Recognition of an archaeal manganese transport regulator by a nanobody

The surface covered by this nanobody, on a manganese transport transcriptional regulator from Euryarchaeota, spans parts of two helices and the strands and loops beside them. It mixes exposed hydrophobic side chains with polar and charged ones.

The target sequence is: MDQNIYKLGQPKLFTDKMPKQDVEEYLEAILDIVNEKGLAKTTDIAQALGVSPSSVTEVIQRLNKNDLIFYEPYKGATLTEKGLKIANKIKRKHRLLEIFLGDYLKINSANIHKEACRMEHCISDEVTDALCKMMGGPSKCPCGKNIPKCDSDADCDICLRR

The starting nanobody is: EVQLVESGGGLVQPGGSLRLSCVGSGRDLGDYDTGWYRQAPGQEPEFLARILRNGRTFYADSVKGRFTISRDLAKSTVYLQMDYLKPEDTAVYYCNALDYEDATIAWGQGTQVTVSS

Co-folded model of the target and the binder:
Amino acid sequence: MDQNIYKLGQPKLFTDKMPKQDVEEYLEAILDIVNEKGLAKTTDIAQALGVSPSSVTEVIQRLNKNDLIFYEPYKGATLTEKGLKIANKIKRKHRLLEIFLGDYLKINSANIHKEACRMEHCISDEVTDALCKMMGGPSKCPCGKNIPKCDSDADCDICLRR
Amino acid sequence: EVQLVESGGGLVQPGGSLRLSCVGSGRDLGDYDTGWYRQAPGQEPEFLARILRNGRTFYADSVKGRFTISRDLAKSTVYLQMDYLKPEDTAVYYCNALDYEDATIAWGQGTQVTVSS
Repeated sequence: MDQNIYKLGQPKLFTDKMPKQDVEEYLEAILDIVNEKGLAKTTDIAQALGVSPSSVTEVIQRLNKNDLIFYEPYKGATLTEKGLKIANKIKRKHRLLEIFLGDYLKINSANIHKEACRMEHCISDEVTDALCKMMGGPSKCPCGKNIPKCDSDADCDICLRR
Repeated sequence: EVQLVESGGGLVQPGGSLRLSCVGSGRDLGDYDTGWYRQAPGQEPEFLARILRNGRTFYADSVKGRFTISRDLAKSTVYLQMDYLKPEDTAVYYCNALDYEDATIAWGQGTQVTVSS
């Protein structure tokens, strides 16, 4: 199997010692949990990612040190503004990829989420924006969830019209 | 969509106290995580405190024990009580509100706090 499909760009985006994919997966999971429950406990994160609570604690401490989350033991975690921006970029990639895989590539609906998860860490912002334009600037994924707007620092005509 | 207005800033002597207010309109602040930041001239913004929708709070180490975030949801207002103020606390203070669903961050216009003899 070609492992390059799963590798993130090097060097790491926001931490000295964490792969980009690990940072993105954790922040995306935390965003989902916080959006649903208001606060992300280590057990919720462990369950969402299918990893041990001790692994979660190690990563969470590093994310906190890098100002990507607010975390205190026994209180749980939520996102900083910086962490929210990263999580939303990945969420946007995920949801645009789901539309592409489902509507354009006709991938079996049971596999769309899994395939989007595989791809979201590997595509650039440029490819993502091109996909968005090609698909007509969709505002919602097939599951009915909102697709986050492109980076708030960019004036994207499609996002501005949404 | 939520609009934020800070108030309560001013001139205070070192060792003094001040309470900042952040009033939200358009939407109920109880639906948002809200926080306080400050920015001195030529500096990057510094996180101070956050209060979550569920009422839990987080503080920067630099202000823990001196600053307290609280809220009155009936007034759609978040407060920052600042005690034992130092000249280093001189800055423009901003509140914000985070909407995790839409990934938007609303900011207020800021209120000046000056700690000086």

Residues are numbered sequentially along each chain, not by an antibody scheme. All structures are modeled, and every effect on binding is an estimate untested by experiment.

At the outset, the binder's CDR2 lies across target Leu39 and the strand residues from Phe70 to Thr78, while CDR3 meets the helices bearing Leu31, Val34, Asn35, Glu81, Leu84 and Asn88. Each variant is made from the best design so far and compared with it.

The first variant, R53L, replaces a CDR2 arginine that hydrogen-bonds to the backbone of target Val34. For this binder, the change is predicted to hinder binding severely. No reliable pose emerges. Leucine cannot donate that bond, and may be poorly suited to the polar end of a helix.

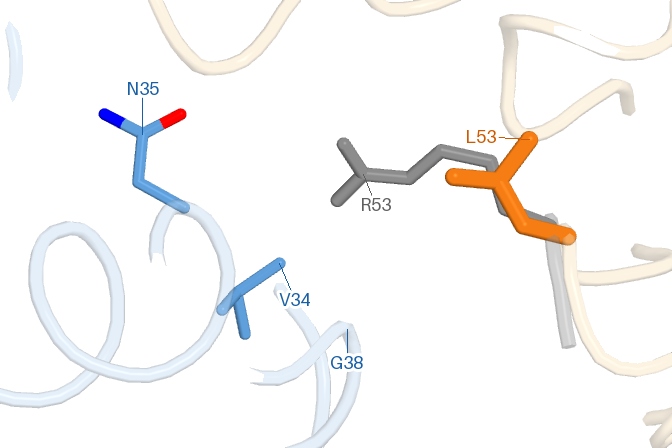
R53L beside target Val34, Asn35 and Gly38, with the old side chain gray, the new one orange and the target's residues blue. In every panel, a dashed line is a polar contact in that particular model; the text goes by what most predictions agree on, which may be fewer bonds.

The next variant combines D31L, R56F and I105V. Binder Asp31, in CDR1, has no steady target contact; Arg56 rests on target Leu39 and Lys75 and hydrogen-bonds to the Lys75 backbone; Ile105 touches target Glu81 and Leu84. The triple mutant is expected to bind more avidly, and becomes the best design so far. The new leucine stays clear of the target, Phe56 keeps both packing partners without the hydrogen bond, and Val105 touches only Glu81. Removing a positive charge beside Lys75 may help, but no single change can be credited.

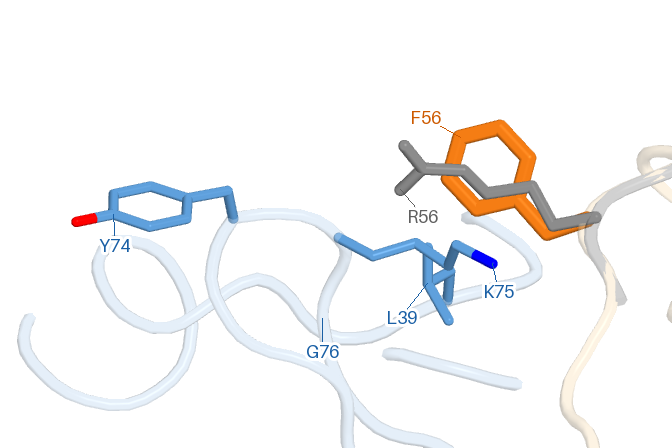
R56F near target Leu39, Tyr74, Lys75 and Gly76.

L52N alters a CDR2 leucine that sits against target Thr78. In the model, it looks like a large downgrade, and the binder finds no convincing placement. Asparagine is similar in size but polar, and probably cannot replace the nonpolar contact.

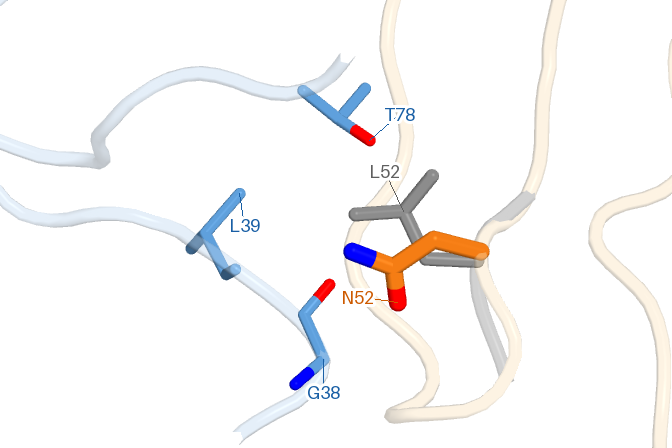
L52N laid onto the earlier pose, near target Gly38, Leu39 and Thr78.

Y100L changes a CDR3 tyrosine that contacts target Leu31, Val34, Leu79 and Leu84 and hydrogen-bonds to Thr78 and the Leu79 backbone. It is likely an improvement, and is carried forward. Leu100 gives up the hydrogen bonds and nestles against target Leu31 and Leu84. This largely aliphatic patch may accommodate a compact hydrocarbon more easily than a ring with a hydroxyl to satisfy.

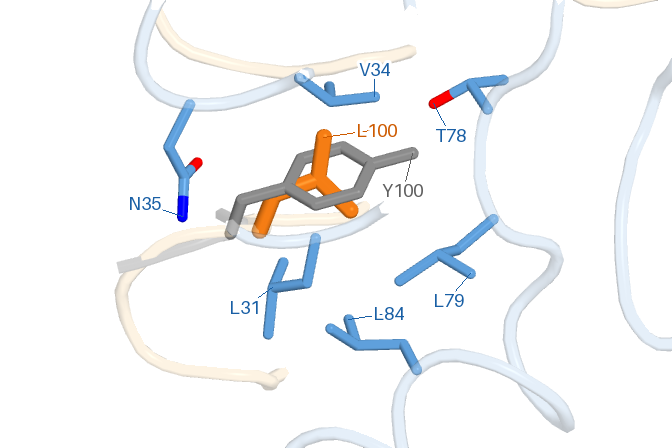
Y100L among target Leu31, Val34, Asn35, Thr78, Leu79 and Leu84.

R53S returns to binder Arg53, which now only grazes target Val34 and Asn35. The change is predicted to be roughly binding-neutral, and is not kept. Ser53 makes no steady contact, while binder Phe58 gains one with target Thr78. Arginine thus seems dispensable here, and the earlier result may reflect leucine's hydrophobicity or the different background.

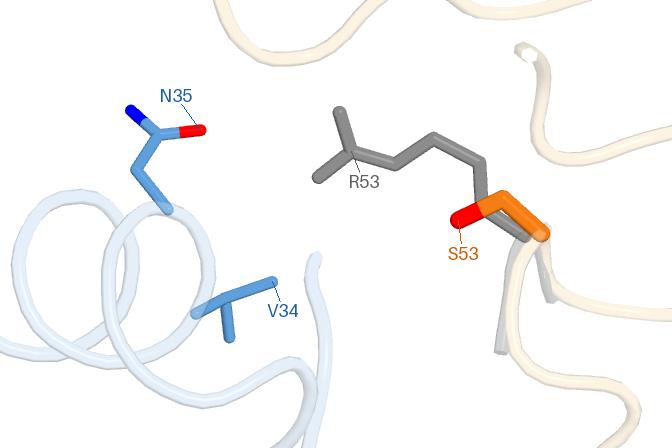
R53S beside target Val34 and Asn35.

R50L replaces a CDR2 arginine that lies on target Phe70 and forms a salt bridge with Glu81. The mutant is expected to bind far less avidly, and the model cannot place it with confidence. One possible cause is a purely nonpolar side chain next to the Glu81 carboxylate.

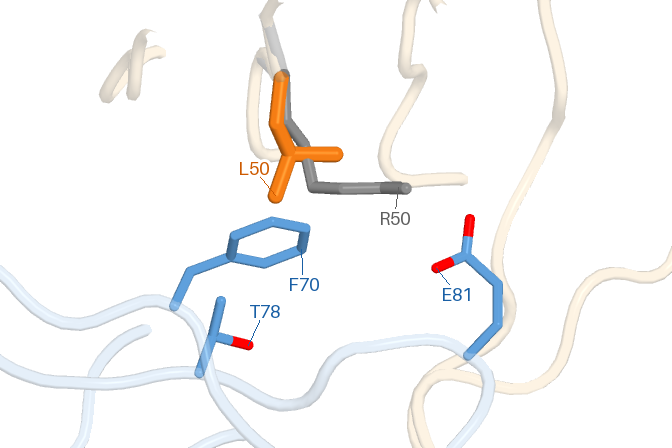
R50L laid onto the earlier pose, near target Phe70, Thr78 and Glu81.

L52A shortens the binder leucine that now bears on both Leu39 and Thr78 of the target. By computation, it looks like a downgrade. Ala52 only brushes target Gly38. Binder Arg53, Phe58 and Glu101 gain contacts, but Tyr37 stops packing on Glu81, and both the Arg50 salt bridge and the backbone hydrogen bond from Thr57 to target Lys75 disappear. Together with L52N, this suggests that position 52 needs nonpolar bulk to seat CDR2.

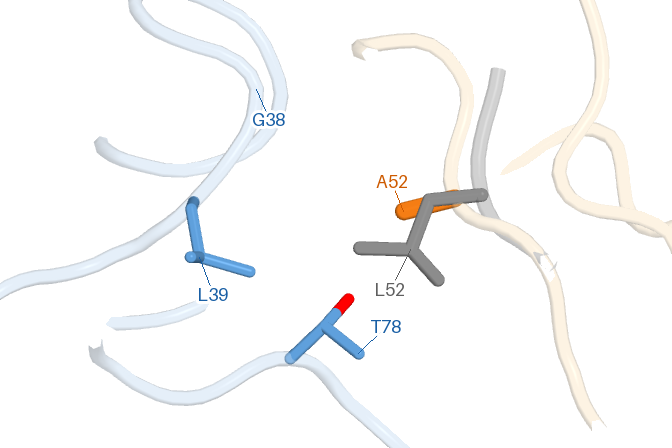
L52A near target Gly38, Leu39 and Thr78.

E101D trims a CDR3 glutamate that lightly touches target Asn35. It is likely a major setback, yielding no dependable pose. So slight a contact does not explain the result, though holding the charge nearer the backbone might disturb the loop.

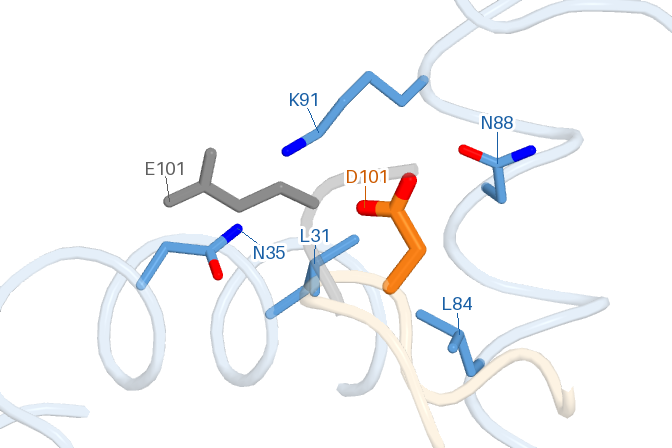
E101D laid onto the earlier pose, near target Leu31, Asn35, Leu84, Asn88 and Lys91.

L100I substitutes an isomer for the binder leucine resting on target Leu31 and Leu84. Binding is predicted to stay about the same, and leucine is retained. Ile100 makes glancing contact with target Leu31, Val34, Asn35, Thr78, Leu79 and Leu84. The patch appears to accept either shape of a medium-sized aliphatic group.

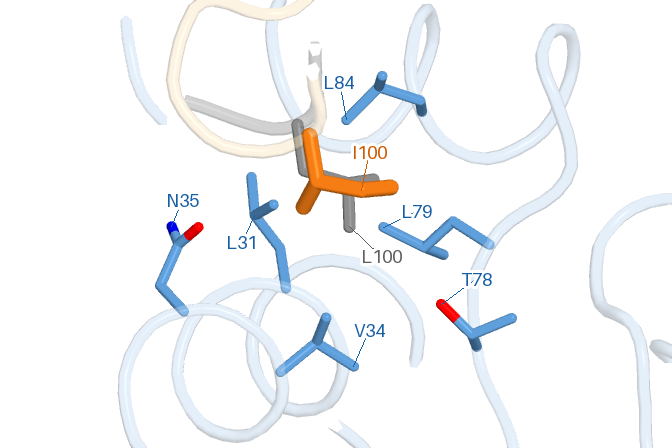
L100I among target Leu31, Val34, Asn35, Thr78, Leu79 and Leu84.

A103V enlarges a CDR3 alanine that fits against target Leu84 and Asn88. The mutant is expected to bind much less avidly, and no clear binding mode is found. The loop probably runs too close to the helix to admit a branched side chain.

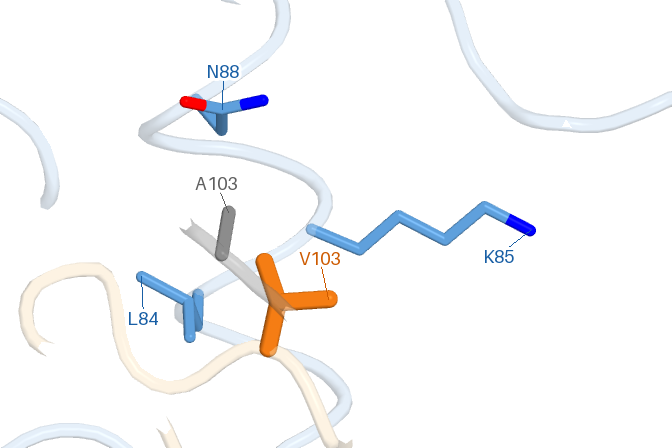
A103V laid onto the earlier pose, near target Leu84, Lys85 and Asn88.

Another variant joins F58Y, L100V and E101L. Binder Phe58 lies against target Leu39, Phe70, Tyr71 and Glu72, Leu100 against target Leu31 and Leu84, and Glu101 just within reach of Asn35. In the model, the combination looks like a steep downgrade, with no trustworthy pose. A crowded hydroxyl, a smaller hydrophobic group or a lost charge could each be responsible.

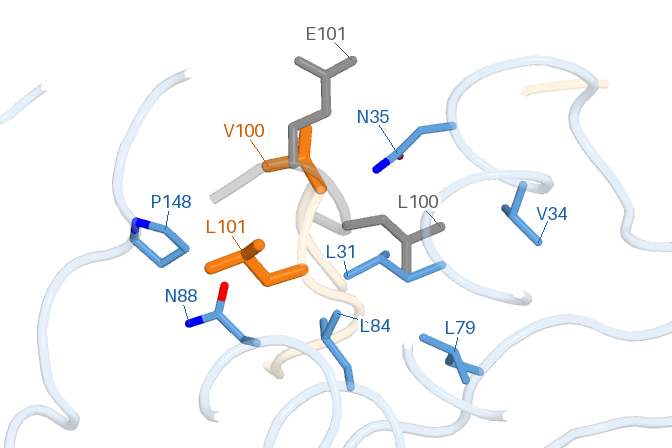
L100V and E101L laid onto the earlier pose, near target Leu31, Val34, Asn35, Leu79, Leu84 and Asn88.

R50G removes the binder side chain that spans target Phe70 and Glu81. It is likely a severe setback. Gly50 has no steady contact, and binder Tyr37 and Asn96 also lose their hold on Glu81. Glycine may leave a cavity or loosen the strand leading into CDR2.

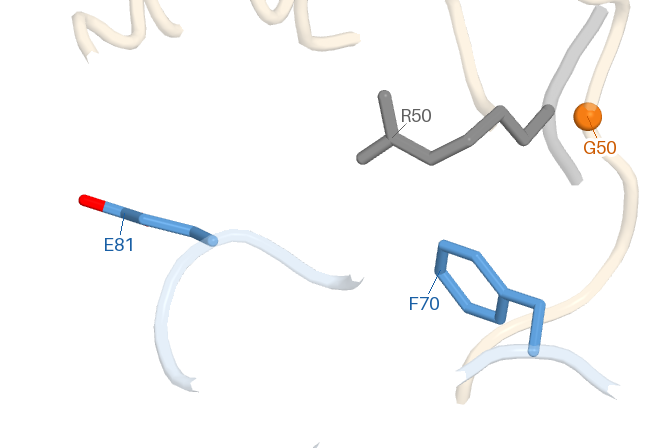
R50G near target Phe70 and Glu81.

R53D reverses the charge of the binder arginine that skims target Val34 and Asn35. For this binder, it is predicted to hinder binding. As with serine, steady contact at this position is lost and binder Phe58 gains target Thr78, so contacts do not explain the difference. A negative charge may be unwelcome near the backbone carbonyls at the helix end.

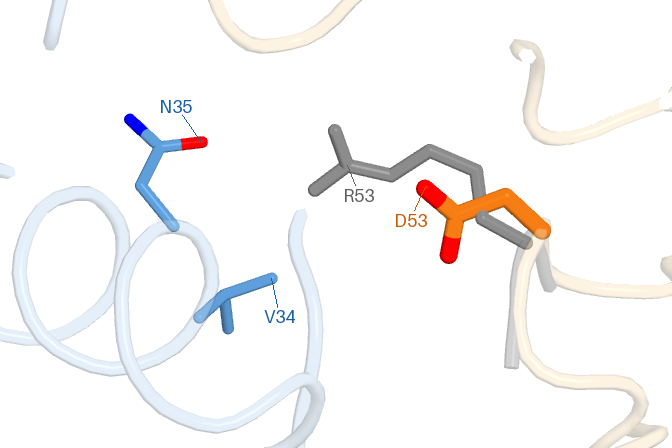
R53D beside target Val34 and Asn35.

N96I replaces an asparagine at the base of CDR3 that hydrogen-bonds to target Glu81. The mutant is expected to bind far less avidly. Ile96 makes no steady target contact. The cost could come from the missing bond, or from a branched nonpolar group fitting poorly beneath the loop.

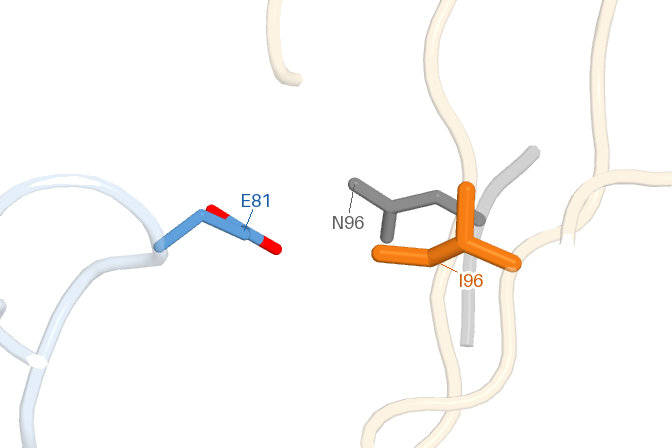
N96I near target Glu81.

F56L, T57E and L100R are made together. Binder Phe56 touches target Leu39, the Thr57 backbone hydrogen-bonds to Lys75, and Leu100 contacts target Leu31 and Leu84. By computation, the set looks like a large downgrade, and its position on the target is unresolved. Arginine in the aliphatic patch is a plausible cause, but its effect is not isolated.

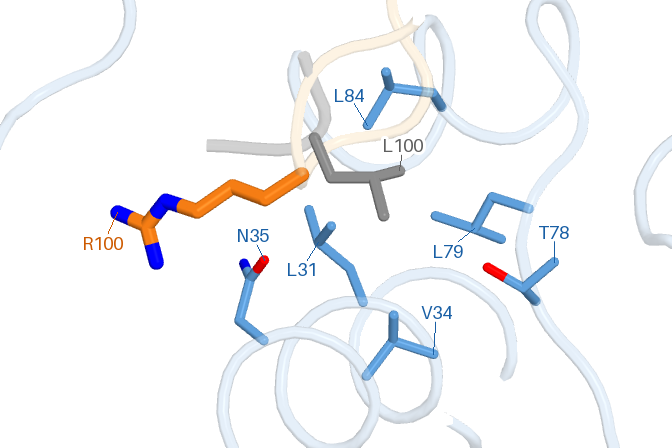
L100R laid onto the earlier pose, among target Leu31, Val34, Asn35, Thr78, Leu79 and Leu84.

R50N puts a short amide in place of the binder arginine that contacts target Phe70 and pairs with Glu81. It is likely an improvement, and becomes the best design so far. Asn50 only grazes Phe70, the salt bridge is gone, and binder Tyr37 and Asn96 release Glu81. Glycine loses the same bonds with the opposite outcome, so contacts do not account for the gain. Asparagine may fill the space while remaining compatible with the nearby carboxylate, a combination neither glycine nor leucine offers.

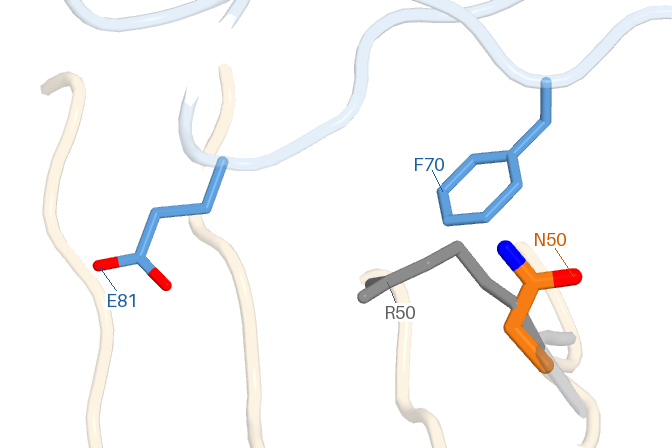
R50N near target Phe70 and Glu81.

L98F enlarges a CDR3 leucine lying on target Glu81 and Leu84. The change is predicted to hinder binding greatly. Phe98 keeps both partners and adds Thr80, but binder Ala103 loses target Asn88. The ring may lever the loop away from the helix, at a cost the added contact cannot repay.

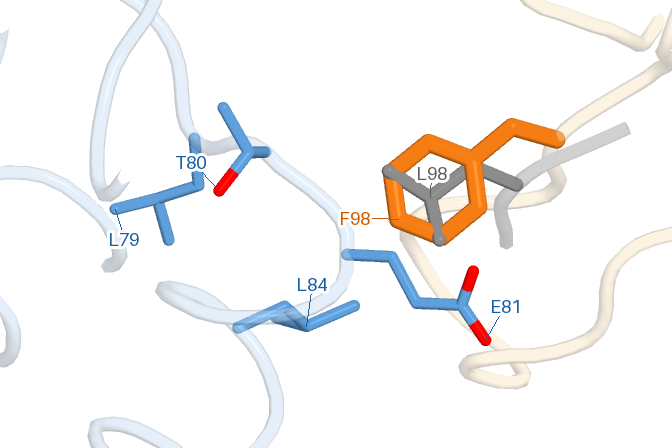
L98F near target Leu79, Thr80, Glu81 and Leu84.

F56D exchanges the binder ring resting on target Leu39 and Lys75 for a small acid. The mutant is expected to bind about as well as the best design so far, and is not kept. Asp56 retains only the Leu39 contact. An aromatic ring therefore appears unnecessary at this position.

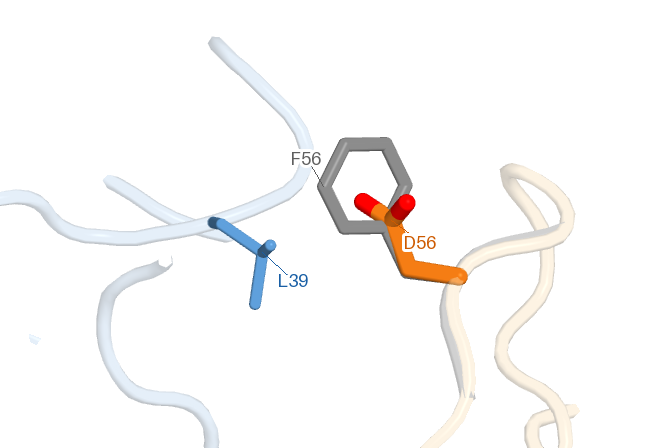
F56D beside target Leu39, with the old binder laid onto the new pose.

The best design overall carries D31L, R50N, R56F, Y100L and I105V. It is predicted to bind far better than the starting nanobody, with a confidently modeled interface.

Its sequence is: EVQLVESGGGLVQPGGSLRLSCVGSGRDLGLYDTGWYRQAPGQEPEFLANILRNGFTFYADSVKGRFTISRDLAKSTVYLQMDYLKPEDTAVYYCNALDLEDATVAWGQGTQVTVSS

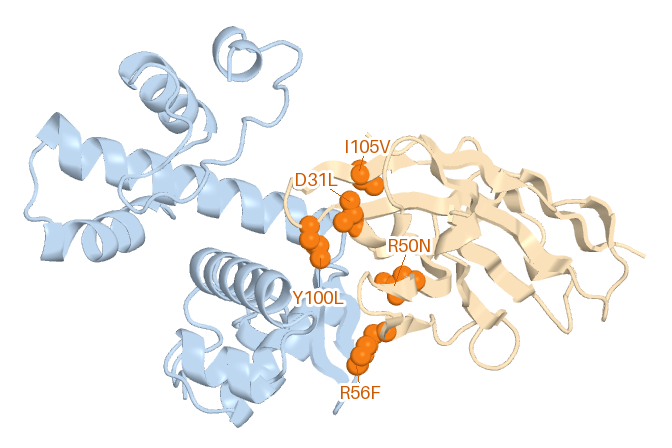
The final complex, with the target pale blue, the binder pale orange and the side chains that differ from the start as orange spheres.

The predictions favor a binder that covers this target with closely fitted nonpolar side chains. On the strand side, binder Leu52 supplies bulk against target Leu39 and Thr78, while Phe47 and Phe58 cover Phe70. The Thr57 backbone bond to target Lys75 and the salt bridge from binder Lys64 to Glu72 persist, although neither is tested alone. On the helical side, the models prefer leucine or isoleucine at position 100 by target Leu31, leucine at 98 over Glu81 and Leu84, and alanine at 103 against Leu84 and Asn88.

Among polar positions, they favor asparagine at 50, even without a salt bridge to target Glu81, and retention of Asn96 and Glu101. Position 53 accepts arginine or serine, and 56 accepts phenylalanine or aspartate. The changes they disfavor are extra bulk at 98 or 103, a small or polar residue at 52, leucine or glycine at 50, leucine or aspartate at 53, isoleucine at 96 and a shortened acid at 101.